# Tuning a minibinder against an MmyB-like ligand-binding domain

The surface this binder covered had two parts: a helical patch of leucine and isoleucine side chains flanked by arginines, and neighbouring strands offering exposed backbone, more hydrophobic residues and a pair of glutamates. It belongs to an MmyB-like transcription regulator ligand binding domain-containing protein from Streptomycetaceae.

Target sequence: MRPGLPLILDRLHDVPAQVVSDLGDALAQNPMAAAVFGDLSAVPPAARNIALRRFAAPELRTRFPAEQHEAIARAHVANLRAAHAARPEDPRIAELLHQLRSNGAEFEDLWSRHEVVVRRSSRKTVPHPAVGPLDLEREVLAAAGEGQPLLVHTARAGSEAASRLDLLRGLGAETDATRD

Starting 63-residue binder: MKKTTIEVPILPENGGQIDVESLIEAARRLSEEGFQRFFAALIEVVRSGEPVDKVTFTVEEEE

Modelled complex:
């Protein structure tokens, strides 16, 4: 991981943030991301890929707007196609493609389309057991010519999502200090 | 009063990606509070969706 990225994660106190590989493997996350998405230390390394997690949980698609989840899924597939084209012999890509194809027909349908997707930001509704749905915008920040995107998840000021993130941050701090 | 200027290139490849080197520079040069203000302003630009190739931010801090 690029040395400056841990500094950025440390500075983003109120914003869920993750460092991922160009294949979507989660490499690091800050405390707010752990509160929103779960602690990476509790997830086996093989299951930390954000594209794999998107395609392995089809029941989440039916609870939230289909167009949001379809746009995110198309972006993941397009990213993997670009990586595969650049590195056709990469064994991590081959393994990831095998896992994605094993999860159902959705991935293969999108893969067969050969789409090129221009991706700026993505809306995402994240269910959370403690604070309810979090309507977040995911922004992809990348270094020129480097393969380690920083993902940040923002809420509009004054929105329900912003209030729910504030509540979640308070619960995390209270839990750390008091055990509960 | 200290003024720190950060230029953030918007990379045209891959749908207008933001240069993470600019964020690293900002994190090294700004206080924690200054970085929070810088980052909030950056995200507002990103959320606007306007097609720009770079954005310049000036952050004023007490010395």
């Amino acid at each position: 991981m690029r040395p400056g990225l841990p500094l950025i994660l440390d500075r983003l106190h109120d914003v869920p943030a993750q460092v991922v590989s160009d294949l979507g493997d989660a490499l690091a996350q800050n405390p707010m991301a752990a509160a929103v998405f779960g602690d990476l230390s509790a997830v086996p390394p093989a299951a930390r890929n954000i594209a794999l997690r998107r395609f392995a949980a089809p029941e989440l698609r039916t609870r939230f707007p289909a167009e949001q989840h379809e746009a995110i899924a198309r972006a993941h597939v397009a990213n993997l196609r670009a990586a595969h084209a650049a590195r056709p012999e990469d064994p991590r890509i081959a393994e990831l493609l095998h896992q994605l194809r094993s999860n159902g027909a959705e991935f293969e349908d999108l893969w067969s389309r050969h789409e090129v997707v221009v991706r700026r930001s993505s809306r995402k509704t994240v269910p959370h057991p403690a604070v309810g749905p979090l309507d977040l915008e995911r922004e992809v920040l990348a270094a020129a010519g480097e393969g380690q995107p920083l993902l940040v998840h923002t809420a509009r000021a004054g929105s329900e999502a912003a209030s729910r993130l504030d509540l979640l941050r308070g619960l995390g701090a209270e839990t750390d200090a008091t055990r509960d | 009063m200290k003024k720190t200027t950060i230029e953030v290139p918007i990379l045209p490849e891959n749908g207008g990606q933001i240069d993470v080197e600019s964020l690293i520079e900002a994190a090294r040069r700004l206080s924690e509070e200054g970085f929070q203000r810088f980052f909030a302003a950056l995200i507002e630009v990103v959320r606007s969706g306007e097609p720009v190739d770079k954005v310049t931010f000036t952050v004023e801090e007490e010395e």

All structures and effects on binding here were computational predictions, not measurements. Each mutant was built on and compared with the best design so far, called the parent.

## 1. Gln17 to Ile, Ile18 to Phe

In the binder's second strand, Gln17 rested on target Ala142, while Ile18 touched target Leu141 and made a backbone hydrogen bond to Ala142. With both changes, the binder was predicted to bind about as before, so the parent stayed.

The new residues kept those contacts, consistent with a strand pairing that depends mainly on backbone.

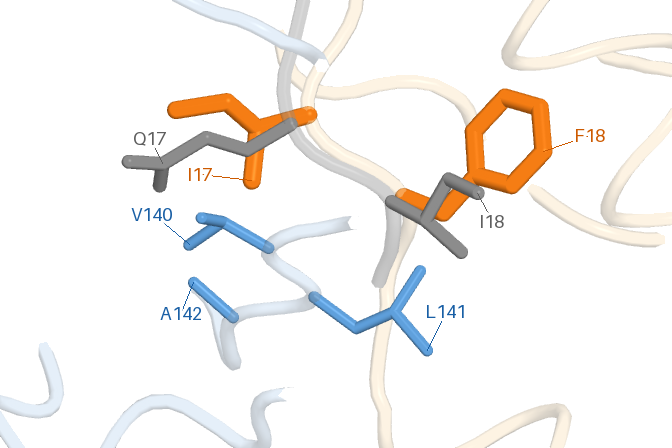
Gln17 to Ile and Ile18 to Phe, with old side chains gray, new ones orange, and target Val140, Leu141 and Ala142 blue. These views use one predicted model apiece and draw its polar contacts as dashes; the discussion ignores those that don't recur across predictions.

## 2. Glu32 to Asp, Ile43 to Met

In the binder's second helix, Glu32 lay against target Arg11 and Ile43 against target Thr154. In silico, the pair raised affinity, and this mutant became the parent.

Asp32 formed a salt bridge with Arg11 and a hydrogen bond with target His13, while Met43 stayed on Thr154. The shorter acid plausibly placed its charge better, although neither change was tested alone.

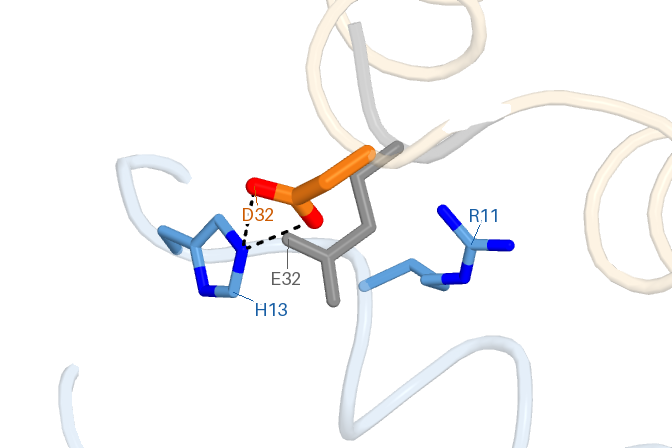
Glu32 to Asp beside target Arg11 and His13.

## 3. Leu23 to Val, Arg47 to Gln

Leu23, in the binder's first helix, touched target Ile8. Arg47, in the second, hydrogen-bonded to target Thr154. This variant was predicted to be a far better binder, and both changes were carried forward.

Val23 touched target Leu141 as well as Ile8. Gln47 kept the Thr154 bond, added one to target Glu139 and contacted Glu137. Binder Ile18 gained a backbone bond to target Val140, and binder Leu11 reached target Ala143. The binder may have seated better along the strand. Removing a positive charge that initially lay near target Arg156 may also have helped.

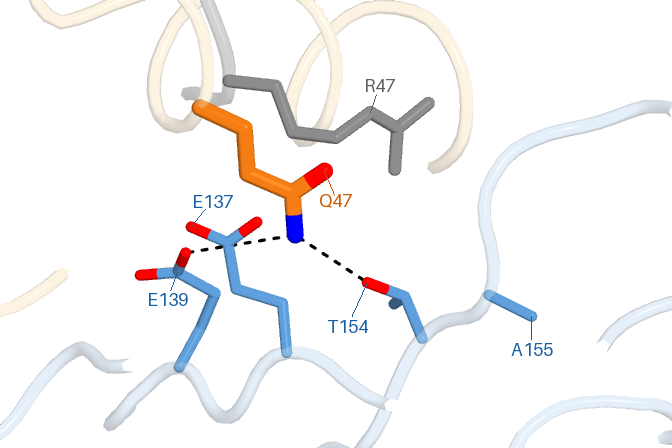
Arg47 to Gln beside target Glu137, Glu139 and Thr154.

## 4. Asp32 to Phe, Val46 to Ala

Asp32 held target Arg11 and His13, whereas Val46 only grazed target Glu139. The modelled variant engaged the target less strongly than the parent and was dropped.

Phe32 still touched both partners but could supply neither the salt bridge nor the hydrogen bond. Ala46 contacted Glu139, yet binder Gln47 lost its bond to that residue. These polar losses probably outweighed any added packing.

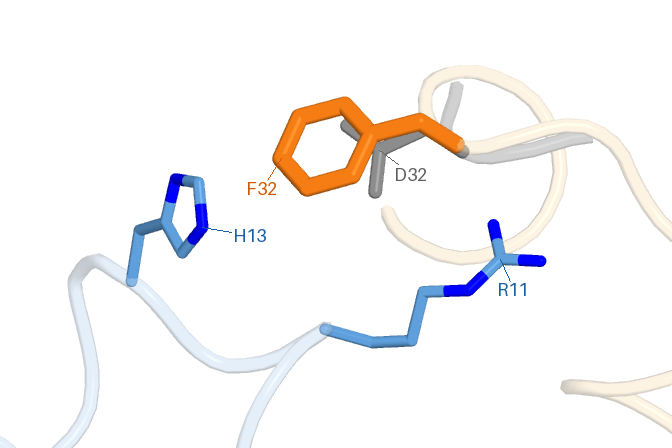
Asp32 to Phe beside target Arg11 and His13.

## 5. Gln17 to Glu, Val20 to Leu

Gln17 now lay on target Val140, and Val20, in the first helix, covered target Leu141 through Ala143. The model said these changes weakened the interface, so neither was kept.

Glu17 added target Ala142 and Leu20 added target Leu5 and Leu150, but binder Leu11 left Ala143. Extra bulk at position 20 may have disturbed the surrounding fit.

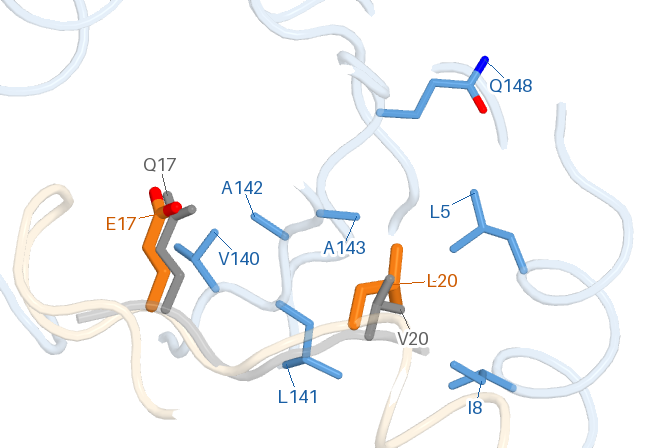
Val20 to Leu and Gln17 to Glu near target Leu5 and Val140 through Ala143.

## 6. Val23 to Phe, Phe57 to Ile

Val23 sat against target Ile8 and Leu141, while Phe57, in the third strand, had no lasting target contact. Carrying both changes, the binder was expected to bind much as before, and the parent stood.

Phe23 touched the same pair, and Ile57 remained off the interface. Position 23 apparently had room for a larger hydrophobic group.

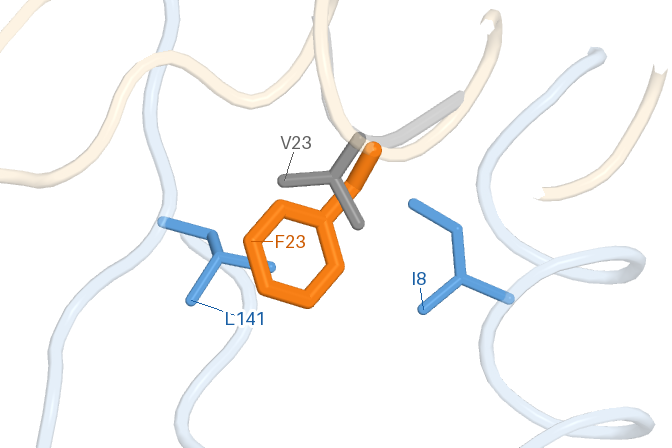
Val23 to Phe beside target Ile8 and Leu141.

## 7. Ile24 to Leu, Ala27 to Glu

Ile24 touched target Gly4 and Ile8. Ala27 touched target Leu7, and its backbone hydrogen-bonded to target Arg11. Computed affinity fell, and the changes were discarded.

Leu24 kept its partners, and Glu27 gained a salt bridge with Arg11. However, packing was lost elsewhere, including that of binder Arg28 on Leu7, suggesting that the new bridge did not compensate for a poorer overall fit.

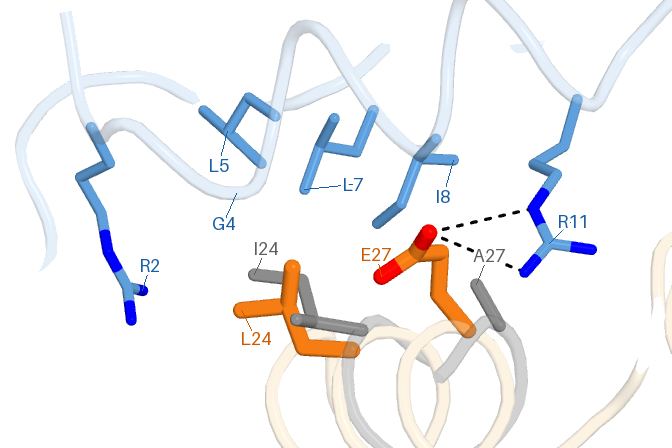
Ile24 to Leu and Ala27 to Glu facing target Gly4, Leu7, Ile8 and Arg11.

## 8. Ala27 to Lys, Asp32 to Ser

Both original residues held target Arg11, Ala27 through its backbone and Asp32 through its charge. This variant was a far worse predicted binder than the parent and was set aside.

The model could not place it reliably, so its contacts were unknown. Adding a positive charge near Arg11 while removing a negative one is a plausible cause.

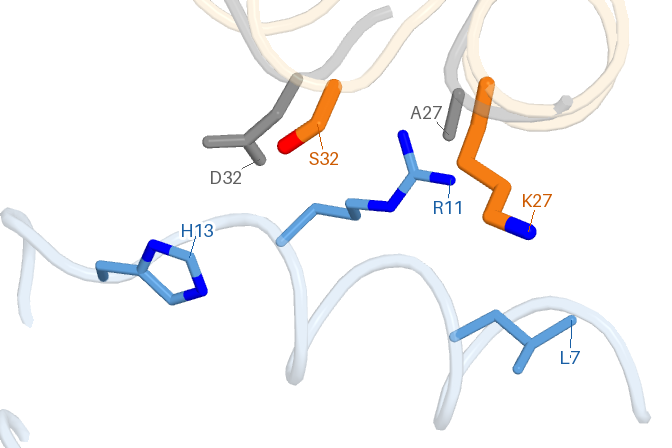
Ala27 to Lys and Asp32 to Ser with target Leu7, Arg11 and His13.

## 9. Glu21 to Asn, Glu44 to Arg

Glu21 formed a salt bridge with target Arg2, and Glu44 had no consistent target partner. The variant was computed to engage the target about as strongly as the parent, which was retained.

Asn21 hydrogen-bonded to Arg2, and Arg44 found no stable contact. That salt bridge therefore seemed replaceable. Binder Gln47 also lost its bond to target Glu139 without evident cost.

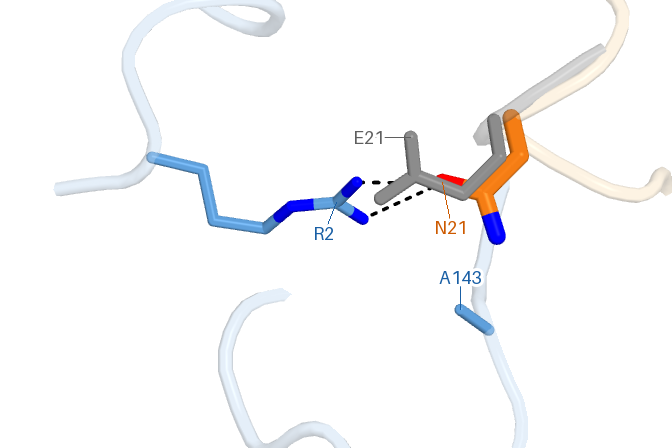
Glu21 to Asn near target Arg2 and Ala143.

## 10. Ala27 to Gly, Gln36 to Met

Ala27 leaned on target Leu7, and Gln36 hydrogen-bonded to the backbone of target Arg11. According to the model, the interface weakened, and the parent stayed.

Gly27 kept its backbone bond but lost Leu7. Met36 traded its hydrogen bond for contact with target Leu12, and binder Asp32 lost target His13. Either change could be responsible, and glycine also tends to destabilize helices.

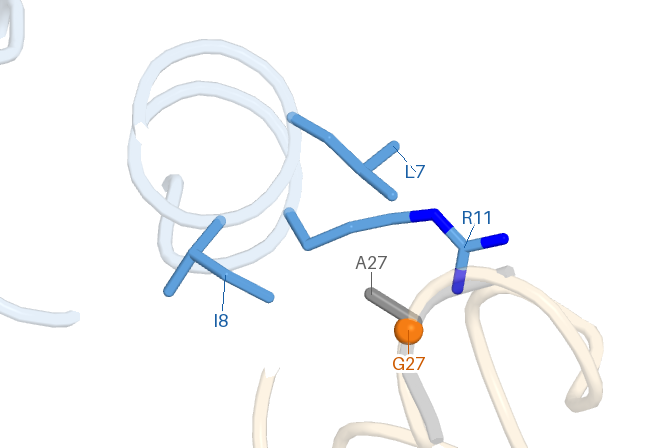
Ala27 to Gly beside target Leu7, Ile8 and Arg11.

## 11. Val23 to Ala, Phe35 to His

Val23 contacted target Ile8 and Leu141, while Phe35 lay over target Arg11 and Leu12. So changed, the binder was predicted to bind far less readily and was not kept.

No dependable binding geometry emerged. Both changes reduced hydrophobic surface, which could have undermined the interface, the binder's own core, or both.

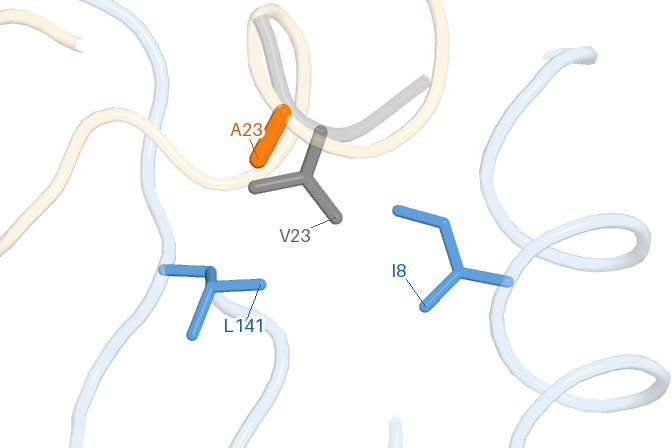
Val23 to Ala, overlaid on the parent's pose, beside target Ile8 and Leu141.

## 12. Val20 to Met, Met43 to Asp

Val20 covered target Leu141 through Ala143, and Met43 rested on target Glu139 and Thr154. In silico, affinity dropped sharply, and the parent remained.

Met20 reached target Arg2, Leu5 and Pro149 but lost Ala143. Asp43 hydrogen-bonded to Thr154, yet put its negative charge beside Glu139. Repulsion there probably hurt, perhaps compounded by the longer residue at position 20.

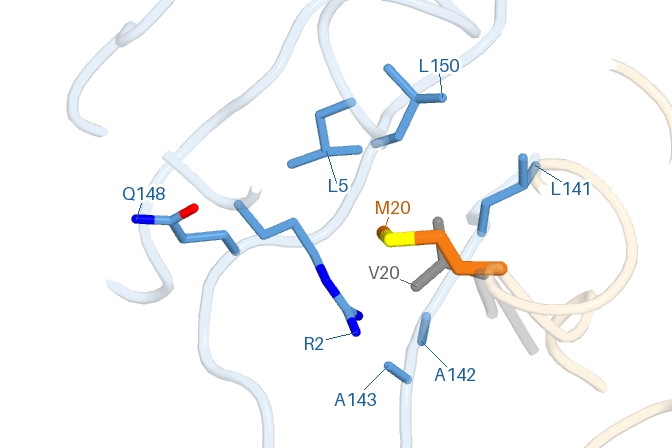
Val20 to Met among target Arg2, Leu5 and Leu141 through Ala143.

## 13. Gln17 to Ser, Ala27 to Lys

Gln17 touched target Val140, and Ala27 sat by target Leu7 and Arg11. The modelled variant engaged the target far less strongly than the parent and was dropped.

Ser17 kept Val140, but Lys27 brought a like charge next to Arg11. Binder Ser31 lost its backbone bond to that arginine, and Asp32 its bond to target His13. Together with mutant 8, this implicated the lysine without isolating it.

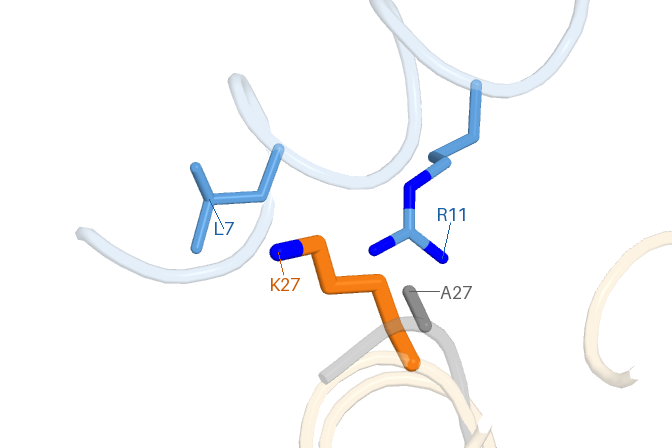
Ala27 to Lys beside target Leu7 and Arg11.

## 14. Val23 to Leu, Gln47 to Lys

Val23 spanned target Ile8 and Leu141, and Gln47 hydrogen-bonded to target Glu139 and Thr154. The model said the interface weakened greatly, so the parent was kept.

Leu23 touched only Ile8, and Lys47 only Thr154, forming no salt bridge with the nearby glutamates. Binder Ile18 lost its backbone bond to target Val140. Restoring leucine and a long positive side chain seemingly undid the gains of mutant 3.

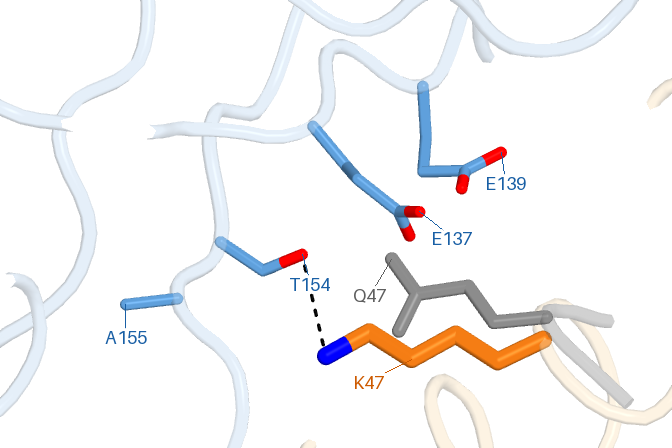
Gln47 to Lys beside target Glu137, Glu139 and Thr154.

## 15. Asn14 to Gln, Phe39 to His

Asn14, in a binder loop, brushed target Arg120, while Phe39 pressed against target Leu12 and Val152. This variant was predicted to be a far worse binder than the parent and was discarded.

Gln14 stayed peripheral, and His39 kept Leu12 but lost Val152. A smaller, more polar ring on this hydrophobic patch was the likelier cause.

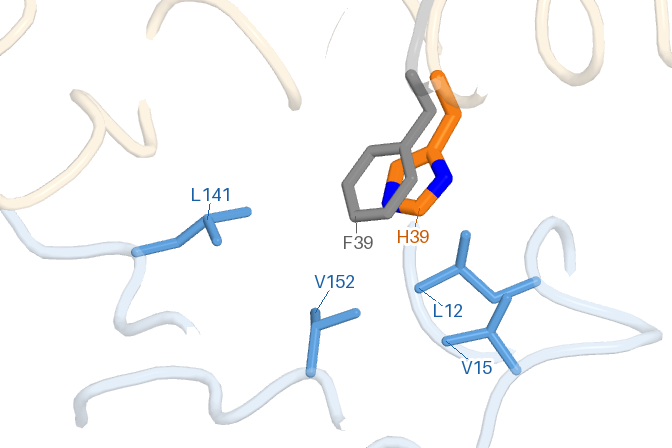
Phe39 to His among target Leu12, Val15, Leu141 and Val152.

## The best design and what the predictions favored

The best design was mutant 3, carrying Leu23 to Val, Glu32 to Asp, Ile43 to Met and Arg47 to Gln. Its interface was confidently modelled, and its predicted binding was far better than the starting design's.

Final sequence: MKKTTIEVPILPENGGQIDVESVIEAARRLSDEGFQRFFAALMEVVQSGEPVDKVTFTVEEEE

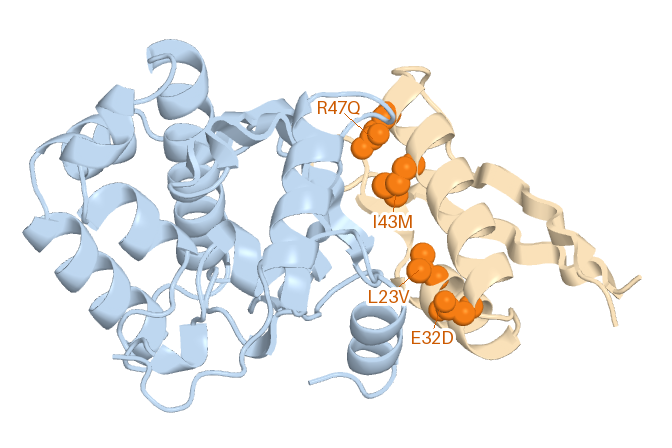
The final complex, with the target pale blue, the binder pale orange and the changed side chains as orange spheres.

Because changes came in pairs, preferences at single positions remain inferences. The predictions favored a hydrophobic centre of binder Val20, Val23, Ile24, Phe35 and Phe39, with Ile18 pairing its backbone to target Val140 and Ala142. Around target Arg11, they favored a small alanine at binder position 27 and a short acid at 32. Facing target Glu139 and Thr154, they favored uncharged Met43 and Gln47.

The modelled interface tolerated phenylalanine at binder position 18 or 23 and asparagine at 21. The predictions argued against longer side chains at 20, charge or glycine at 27, losing the acid at 32, histidine at 35 or 39, an acid at 43, and a positive residue at 47 combined with leucine at 23.